# Side-chain substitutions in a nanobody against a YCII-related domain-containing protein

The target was a YCII-related domain-containing protein, or possibly one domain of it: MAKFLLLMNYGGTTNCDTPIDQWAPEDIKNHLDFQQALGKELADNGELVDAQGLAGPDLAKNVVFTGTGAPVVTDGPFPESKELLAGYWMVDTTLERALEIAATASAAPGPGGVPVGQRIEVRELMSAPAAPDL

The starting nanobody, numbered sequentially along its chain, was: EVQLVESGGGLVQAGGSLRLSCAASGFTSGTIYMGWYRQAPGKQRVVVASIYIDGLKFYPDSVKGRFTISRDNAKNTVYLQMNSLKPEDTAVYYCAKFEYVGGRYELHWGQGTQVTVSS

Predicted structure:
């Protein structure tokens, strides 16, 4: 048993070119209902640790320490980033099960109910370090 | 090559039931998703039931409580039980299988089976 992050980025829908804000209302509803149904399944199985969708990239801030004075704060997505996080699932389970959950989440319904093919990066959380044996 | 063959369509009176079957044949890799879609004349093809690799089943509100998807992995077959049928359920029903093959997603379709619900 370990904790895994299932990371979803903007633009990661490999079977859907249409942004969700352009979908028909019933397709948006089906997509959101699916996300809720998956969350309920994971919670009922005791696997769900957390899940969040993030606010749009136009609300993002970037902060850099510059070595002197006040930090630099800029609006919008980090300019050098090619991927921007849209949301995540965090699950406490086995790797095999985490991959099954990721595959299910990847197939969330898009327009007409067709799976969007969301690319999901699966990352194991680091364990807390054991106390040193010095 | 993956082939999907639907069966069980036909003419039924409103309030009646039908059971559709979709048999998959040919070489297939592991399946993430299978679903049933329908297309009424002049409308877009839309999902009516989905079943995922983890066993999650999903239905849009228009059929929830009336339609049930099930799967027999030993036979590579999915079923759609349709109860309390309405004239607005009249459509061609398609089975679909979603796979990741050769670095891309492929959605495989059956040929479709006609369901006609008379008032």
């Amino acid at each position: 048993m370990a904790k895994f992050l299932l990371l979803m980025n903007y633009g990661g829908t490999t079977n859907c070119d249409t942004p969700i804000d352009q979908w028909a209302p019933e397709d948006i509803k089906n997509h959101l209902d699916f996300q809720q149904a998956l969350g309920k399944e994971l919670a009922d199985n005791g696997e769900l640790v957390d899940a969040q969708g993030l606010a749009g990239p136009d609300l993002a801030k970037n902060v850099v320490f510059t070595g002197t004075g006040a930090p630099v704060v800029t609006d919008g997505p980090f300019p050098e980033s090619k991927e921007l996080l849209a949301g995540y699932w965090m699950v406490d389970t086995t790797l095999e099960r985490a991959l099954e959950i990721a595959a299910t989440a990847s197939a969330a319904p898009g327009p007409g109910g067709v799976p969007v093919g969301q690319r999901i990066e699966v990352r194991e959380l680091m364990s807390a370090p054991a106390a040193p044996d010095l | 090559e993956v082939q999907l063959v639907e069966s069980g369509g036909g003419l039924v009176q409103a309030g009646g039931s039908l059971r559709l079957s979709c048999a998959a044949s040919g070489f297939t890799s592991g399946t993430i998703y299978m679903g049933w879609y329908r297309q009424a004349p002049g409308k877009q093809r839309v999902v009516v039931a989905s079943i995922y690799i983890d066993g999650l089943k999903f239905y849009p509100d228009s059929v929830k409580g009336r339609f049930t998807i099930s799967r027999d992995n030993a036979k590579n077959t999915v079923y759609l039980q349709m109860n309390s049928l309405k004239p607005e359920d009249t459509a061609v029903y398609y089975c679909a299988k979603f796979e990741y093959v050769g670095g891309r997603y492929e959605l495989h379709w059956g040929q479709g089976t006609q369901v006609t619900v008379s008032s």

All effects on binding described here, and the structures behind them, were predicted by a model and not measured in a lab.

## Trial 1: L107→V

For the L107→V variant, the predicted strength of binding shrank relative to the starting design, which remained the baseline. In the binder's CDR3 loop, L107 had rested against the target's V114. With valine, the nanobody docked differently, bringing this position against the target's P25, E26 and K29. Valine branches right beside the backbone, a shape that may have fitted the original site poorly.

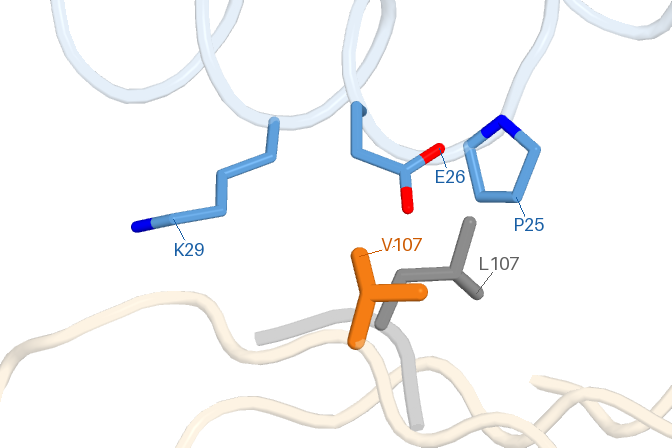
L107→V with the old binder overlaid on the new pose, showing the old side chain in gray, the new one in orange and target residues P25, E26 and K29 in blue. Dashes in these pictures mark polar contacts in a single prediction; a bond that most other predictions lack is treated as absent in the text.

## Trial 2: Y52→W

Introducing Y52→W into the binder sharply lowered its predicted affinity. In CDR2, Y52 had lain against the target's helical residues F34, T104 and A107, and hydrogen-bonded to the A107 backbone. The variant could not be placed reliably, perhaps because tryptophan is bulkier and lacks tyrosine's hydroxyl.

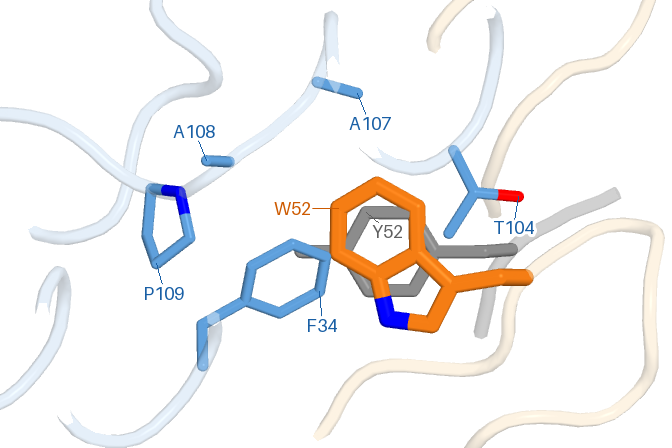
Y52→W with target residues F34, T104, A107, A108 and P109.

## Trial 3: I53→L

Once I53→L was made, the modelled interaction was badly undermined. I53, in CDR2, had only grazed the target's E100, A103 and T104, yet its isomer leucine left the binding mode uncertain. Such light contacts did not explain so large a loss.

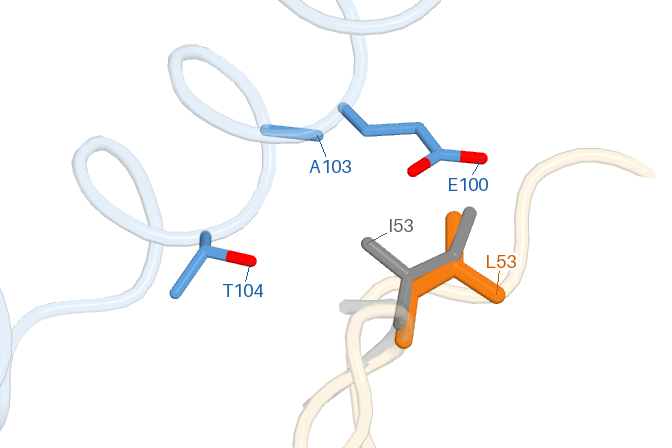
I53→L overlaid on the baseline pose, with target residues E100, A103 and T104.

## Trial 4: Y33→I

For the Y33→I variant, computed binding weakened. The CDR1 tyrosine had leaned on the target's P115, whereas isoleucine met the target's D21 in a different docking arrangement. A short, branched side chain may have struggled to reach the proline ring.

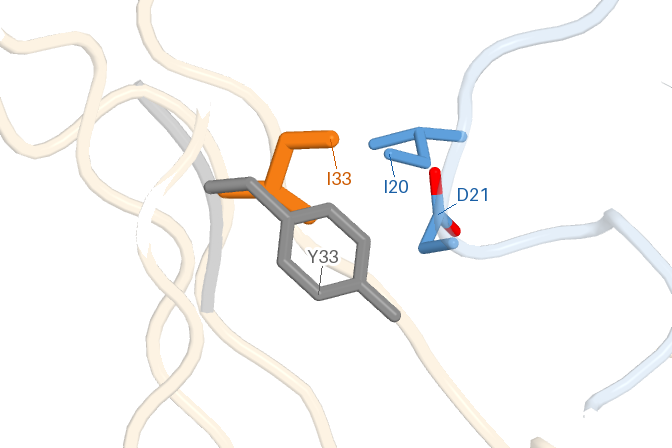
Y33→I with target residues I20 and D21, the old binder overlaid on the new pose.

## Trial 5: Y52→S

Putting Y52→S into the binder greatly reduced its expected affinity, and no dependable complex emerged. Serine kept a hydroxyl, but probably could neither cover the target's F34 and T104 nor reach its A107 backbone as tyrosine had.

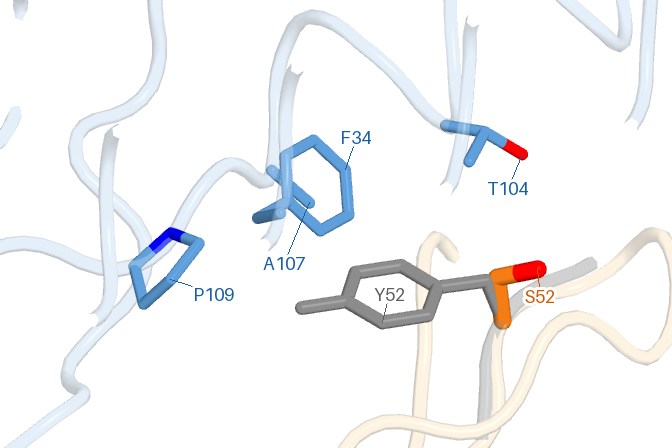
Y52→S overlaid on the baseline pose, with target residues F34, T104, A107 and P109.

## Trial 6: I32→A

With I32→A in place, the predicted interaction was severely weakened. I32, in CDR1, had made a nonpolar contact with A103 on a target helix. Alanine's lone methyl group may have left a gap there, and the nanobody's placement became unreliable.

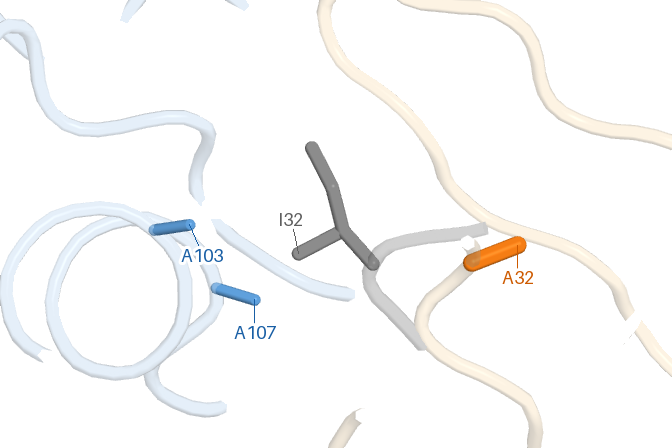
I32→A overlaid on the baseline pose, with target residues A103 and A107.

## Trial 7: Y52→I

For the Y52→I variant, modelled binding strength fell steeply, leaving no trustworthy pose. Isoleucine offered neither a ring to set against the target's F34 nor a hydroxyl for its A107 backbone. Together with tryptophan and serine, this suggested that the site needed tyrosine's combination of the two.

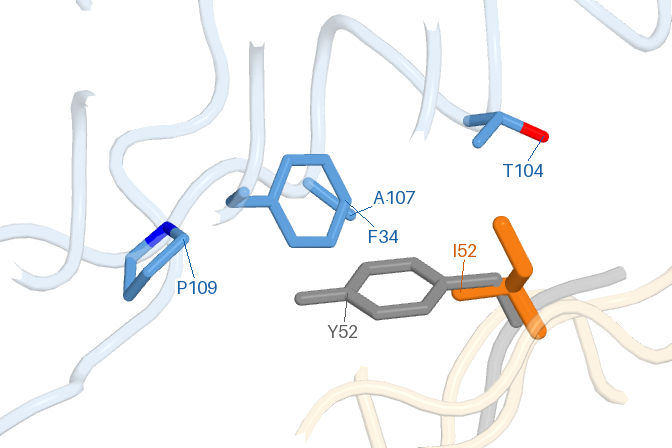
Y52→I with target residues F34, T104, A107 and P109.

## Trial 8: F58→Y

Introducing F58→Y cut predicted affinity drastically. F58, in CDR2, had sat against the target's N30, D33 and F34, and one added hydroxyl left the docking in doubt. That group may have lacked room, or been buried without a hydrogen-bond partner.

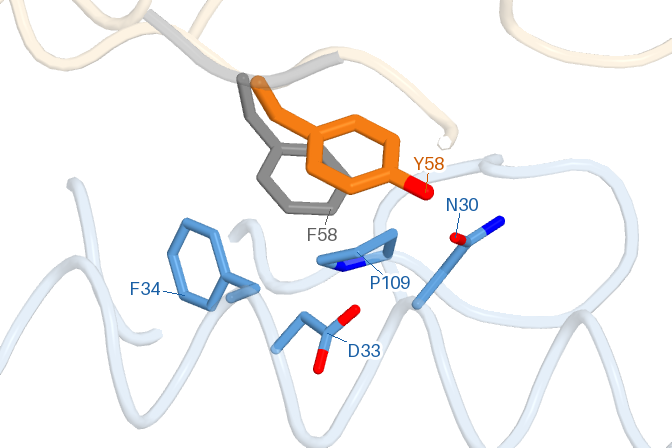
F58→Y overlaid on the baseline pose, with target residues N30, D33, F34 and P109.

## Trial 9: I32→F

Once I32→F was made, the computed interaction suffered heavily, and no convincing pose remained. Since both alanine and phenylalanine fared poorly, the space beside the target's A103 seemed to suit a medium-sized side chain.

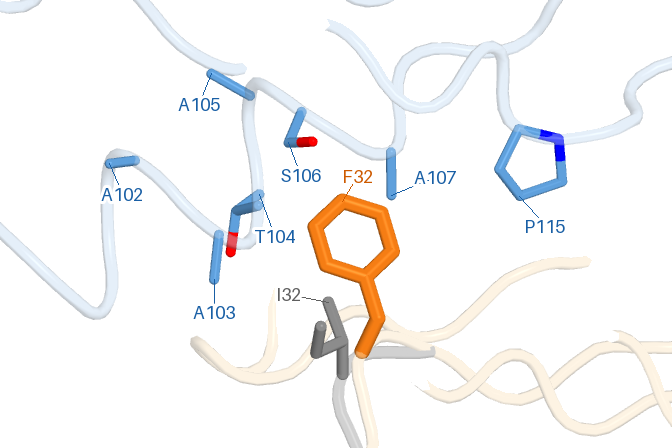
I32→F overlaid on the baseline pose, with target residues including A103, S106, A107 and P115.

## Trial 10: L107→I

For the L107→I variant, predicted binding strength plunged. Where leucine had contacted the target's V114, isoleucine gave no reliable arrangement. It shares valine's branch beside the backbone, which pointed to shape as the likely problem.

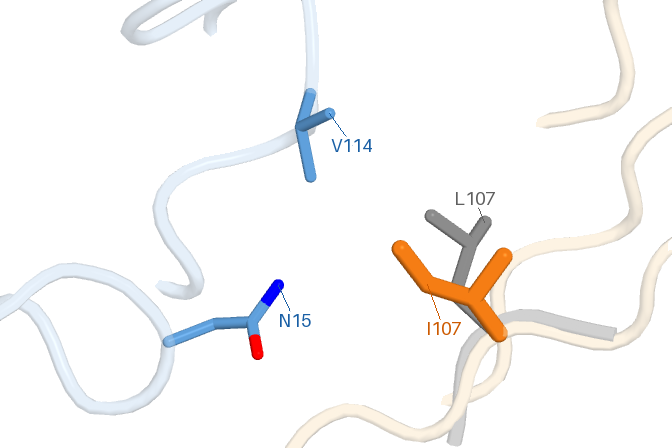
L107→I overlaid on the baseline pose, with target residues N15 and V114.

## Trial 11: I53→E

Bringing I53→E into the binder greatly lowered its modelled affinity and left its position unresolved. A negative charge near the target's E100, which isoleucine had brushed, might have been unwelcome. But neutral leucine had also done badly, so charge could not be the whole explanation.

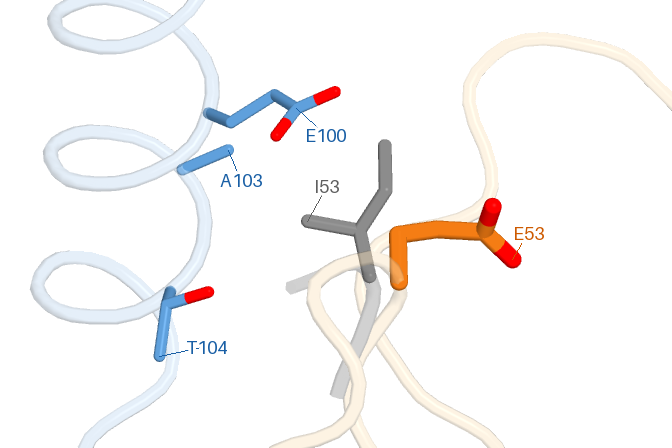
I53→E overlaid on the baseline pose, with target residues E100, A103 and T104.

## Trial 12: I53→S

After I53→S, the predicted interaction was undermined, though less than with leucine or glutamate. The nanobody shifted, and serine skimmed the target's D58 instead of E100, A103 and T104. The binder's V47 lost its backbone hydrogen bond to the target's G112, and the binder's Y105 came away from the target's G117. The binder's D54 also moved clear of the target's like-charged E41, apparently too little relief to compensate.

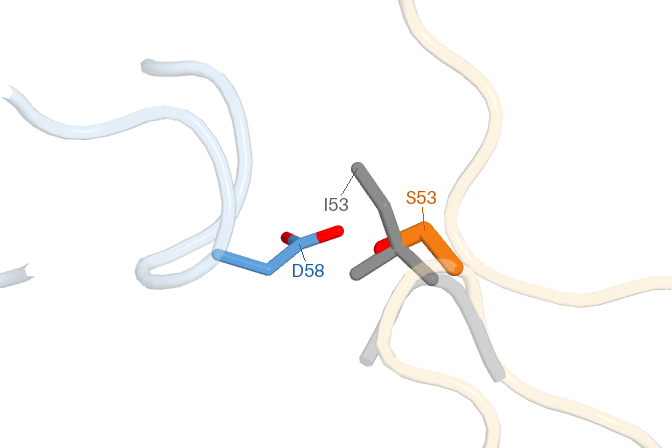
I53→S with target residue D58, the old binder overlaid on the new pose.

## Trial 13: I53→W

For the I53→W variant, expected binding strength dropped sharply, with no well-defined complex. Tryptophan may have crowded the target helix bearing E100, A103 and T104, although bulk alone could not account for every loss at this position. The starting design was still the baseline.

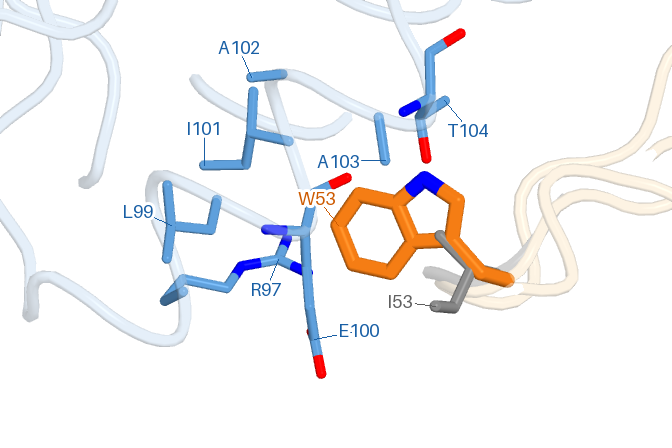
I53→W overlaid on the baseline pose, with target residues including R97, E100, A103 and T104.

## Trial 14: Y105→F

Introducing Y105→F into the binder greatly raised its predicted affinity. The CDR3 tyrosine had touched the target's T14 and G117 and hydrogen-bonded to its S106. Phenylalanine gave up that bond and the T14 contact, settling against S106, G117 and Q118. The binder's F98 also gained contacts with the target's N15, A107 and G117.

A hydrogen bond helps only if it repays the cost of positioning its partners and stripping away their water. Removing this one may have let the loop seat more snugly. The variant became the baseline.

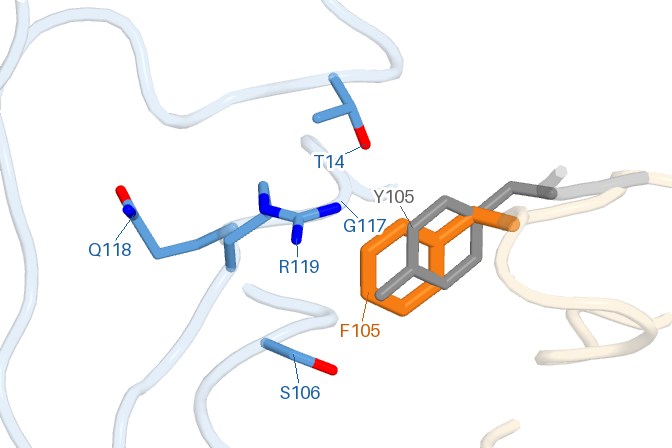
Y105→F with target residues T14, S106, G117, Q118 and R119.

## Trial 15: Y33→M

Once Y33→M was added, the modelled interaction was strengthened. Methionine kept tyrosine's contact with the target's P115, while the binder's L56 picked up one with the target's T104. Long and unbranched, methionine could plausibly mould itself to the proline in a way isoleucine could not. It joined Y105→F in the baseline.

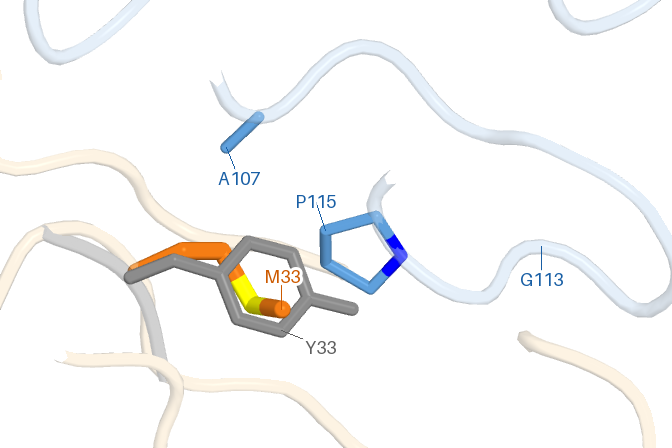
Y33→M with target residues A107, G113 and P115.

## Trial 16: L107→M

For the L107→M variant, predicted binding strength stayed about the same. In this baseline, L107 only brushed the target's V114. Methionine lay against the target's P115 instead, while the binder's D54 lost a salt bridge to the target's R97. The changes may have offset each other, and leucine was retained.

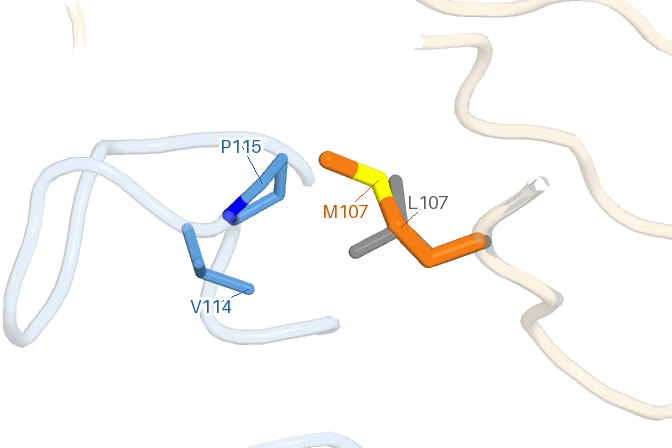
L107→M with target residues V114 and P115.

## Trial 17: T31→I

Introducing T31→I kept computed affinity roughly level. Neither side chain at this CDR1 position made a consistent contact with the target, which probably explained the lack of effect. The substitution was not carried forward.

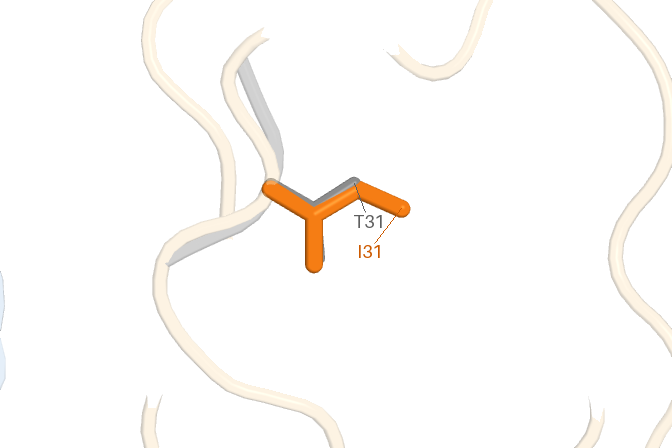
T31→I, with no target residue close enough to be drawn.

## Trial 18: L56→Y

Once L56→Y was made, the predicted interaction was greatly weakened. Tyrosine at this CDR2 position met the same target residues as leucine: F34, A37, L38, E41 and T104. The binder's F58 even gained a contact with the target's P109, and the binder's D54 no longer sat close to the target's E41. These contacts did not explain the loss, though the larger ring may have fitted awkwardly against the helices. The baseline stood.

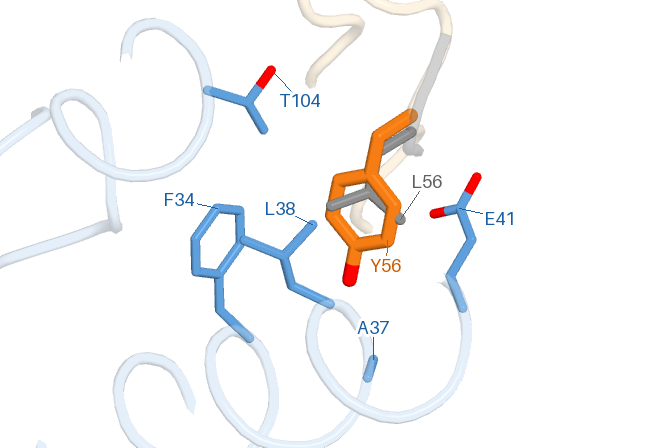
L56→Y with target residues F34, A37, L38, E41 and T104.

## The resulting design

The best design of the series was Y33→M/Y105→F, predicted to bind far better than the start: EVQLVESGGGLVQAGGSLRLSCAASGFTSGTIMMGWYRQAPGKQRVVVASIYIDGLKFYPDSVKGRFTISRDNAKNTVYLQMNSLKPEDTAVYYCAKFEYVGGRFELHWGQGTQVTVSS

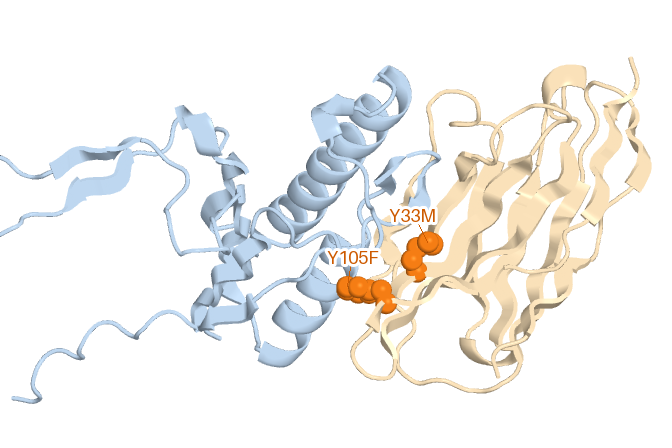
The whole final complex, with the target in pale blue, the binder in pale orange and the Y33→M/Y105→F side chains as orange spheres.

## What this target wants from a binder

Against the target's helices, the predictions favored a closely specified set of binder side chains: tyrosine at 52 for its ring and hydrogen bond, phenylalanine at 58, leucine at 56 and isoleucine at 32. They also favored isoleucine at 53, despite its faint contacts. In the final model, the binder's D54 and D61 formed salt bridges with the target's R97 and K29, and its framework residues Y37 and V47 hydrogen-bonded to the target's backbone at G113 and G112. Those four binder positions were never varied.

Along the target's stretch from V114 to Q118, the predictions favored nonpolar packing: phenylalanine over tyrosine at binder position 105, supported by F98, and flexible methionine at 33. Binder position 107 accepted leucine or methionine, and 31 accepted threonine or isoleucine.

The changes to avoid, by these predictions, were branching beside the backbone at 33 or 107, a much smaller or larger side chain at 32, tyrosine at 56 or 58, and every replacement tried at 52 and 53.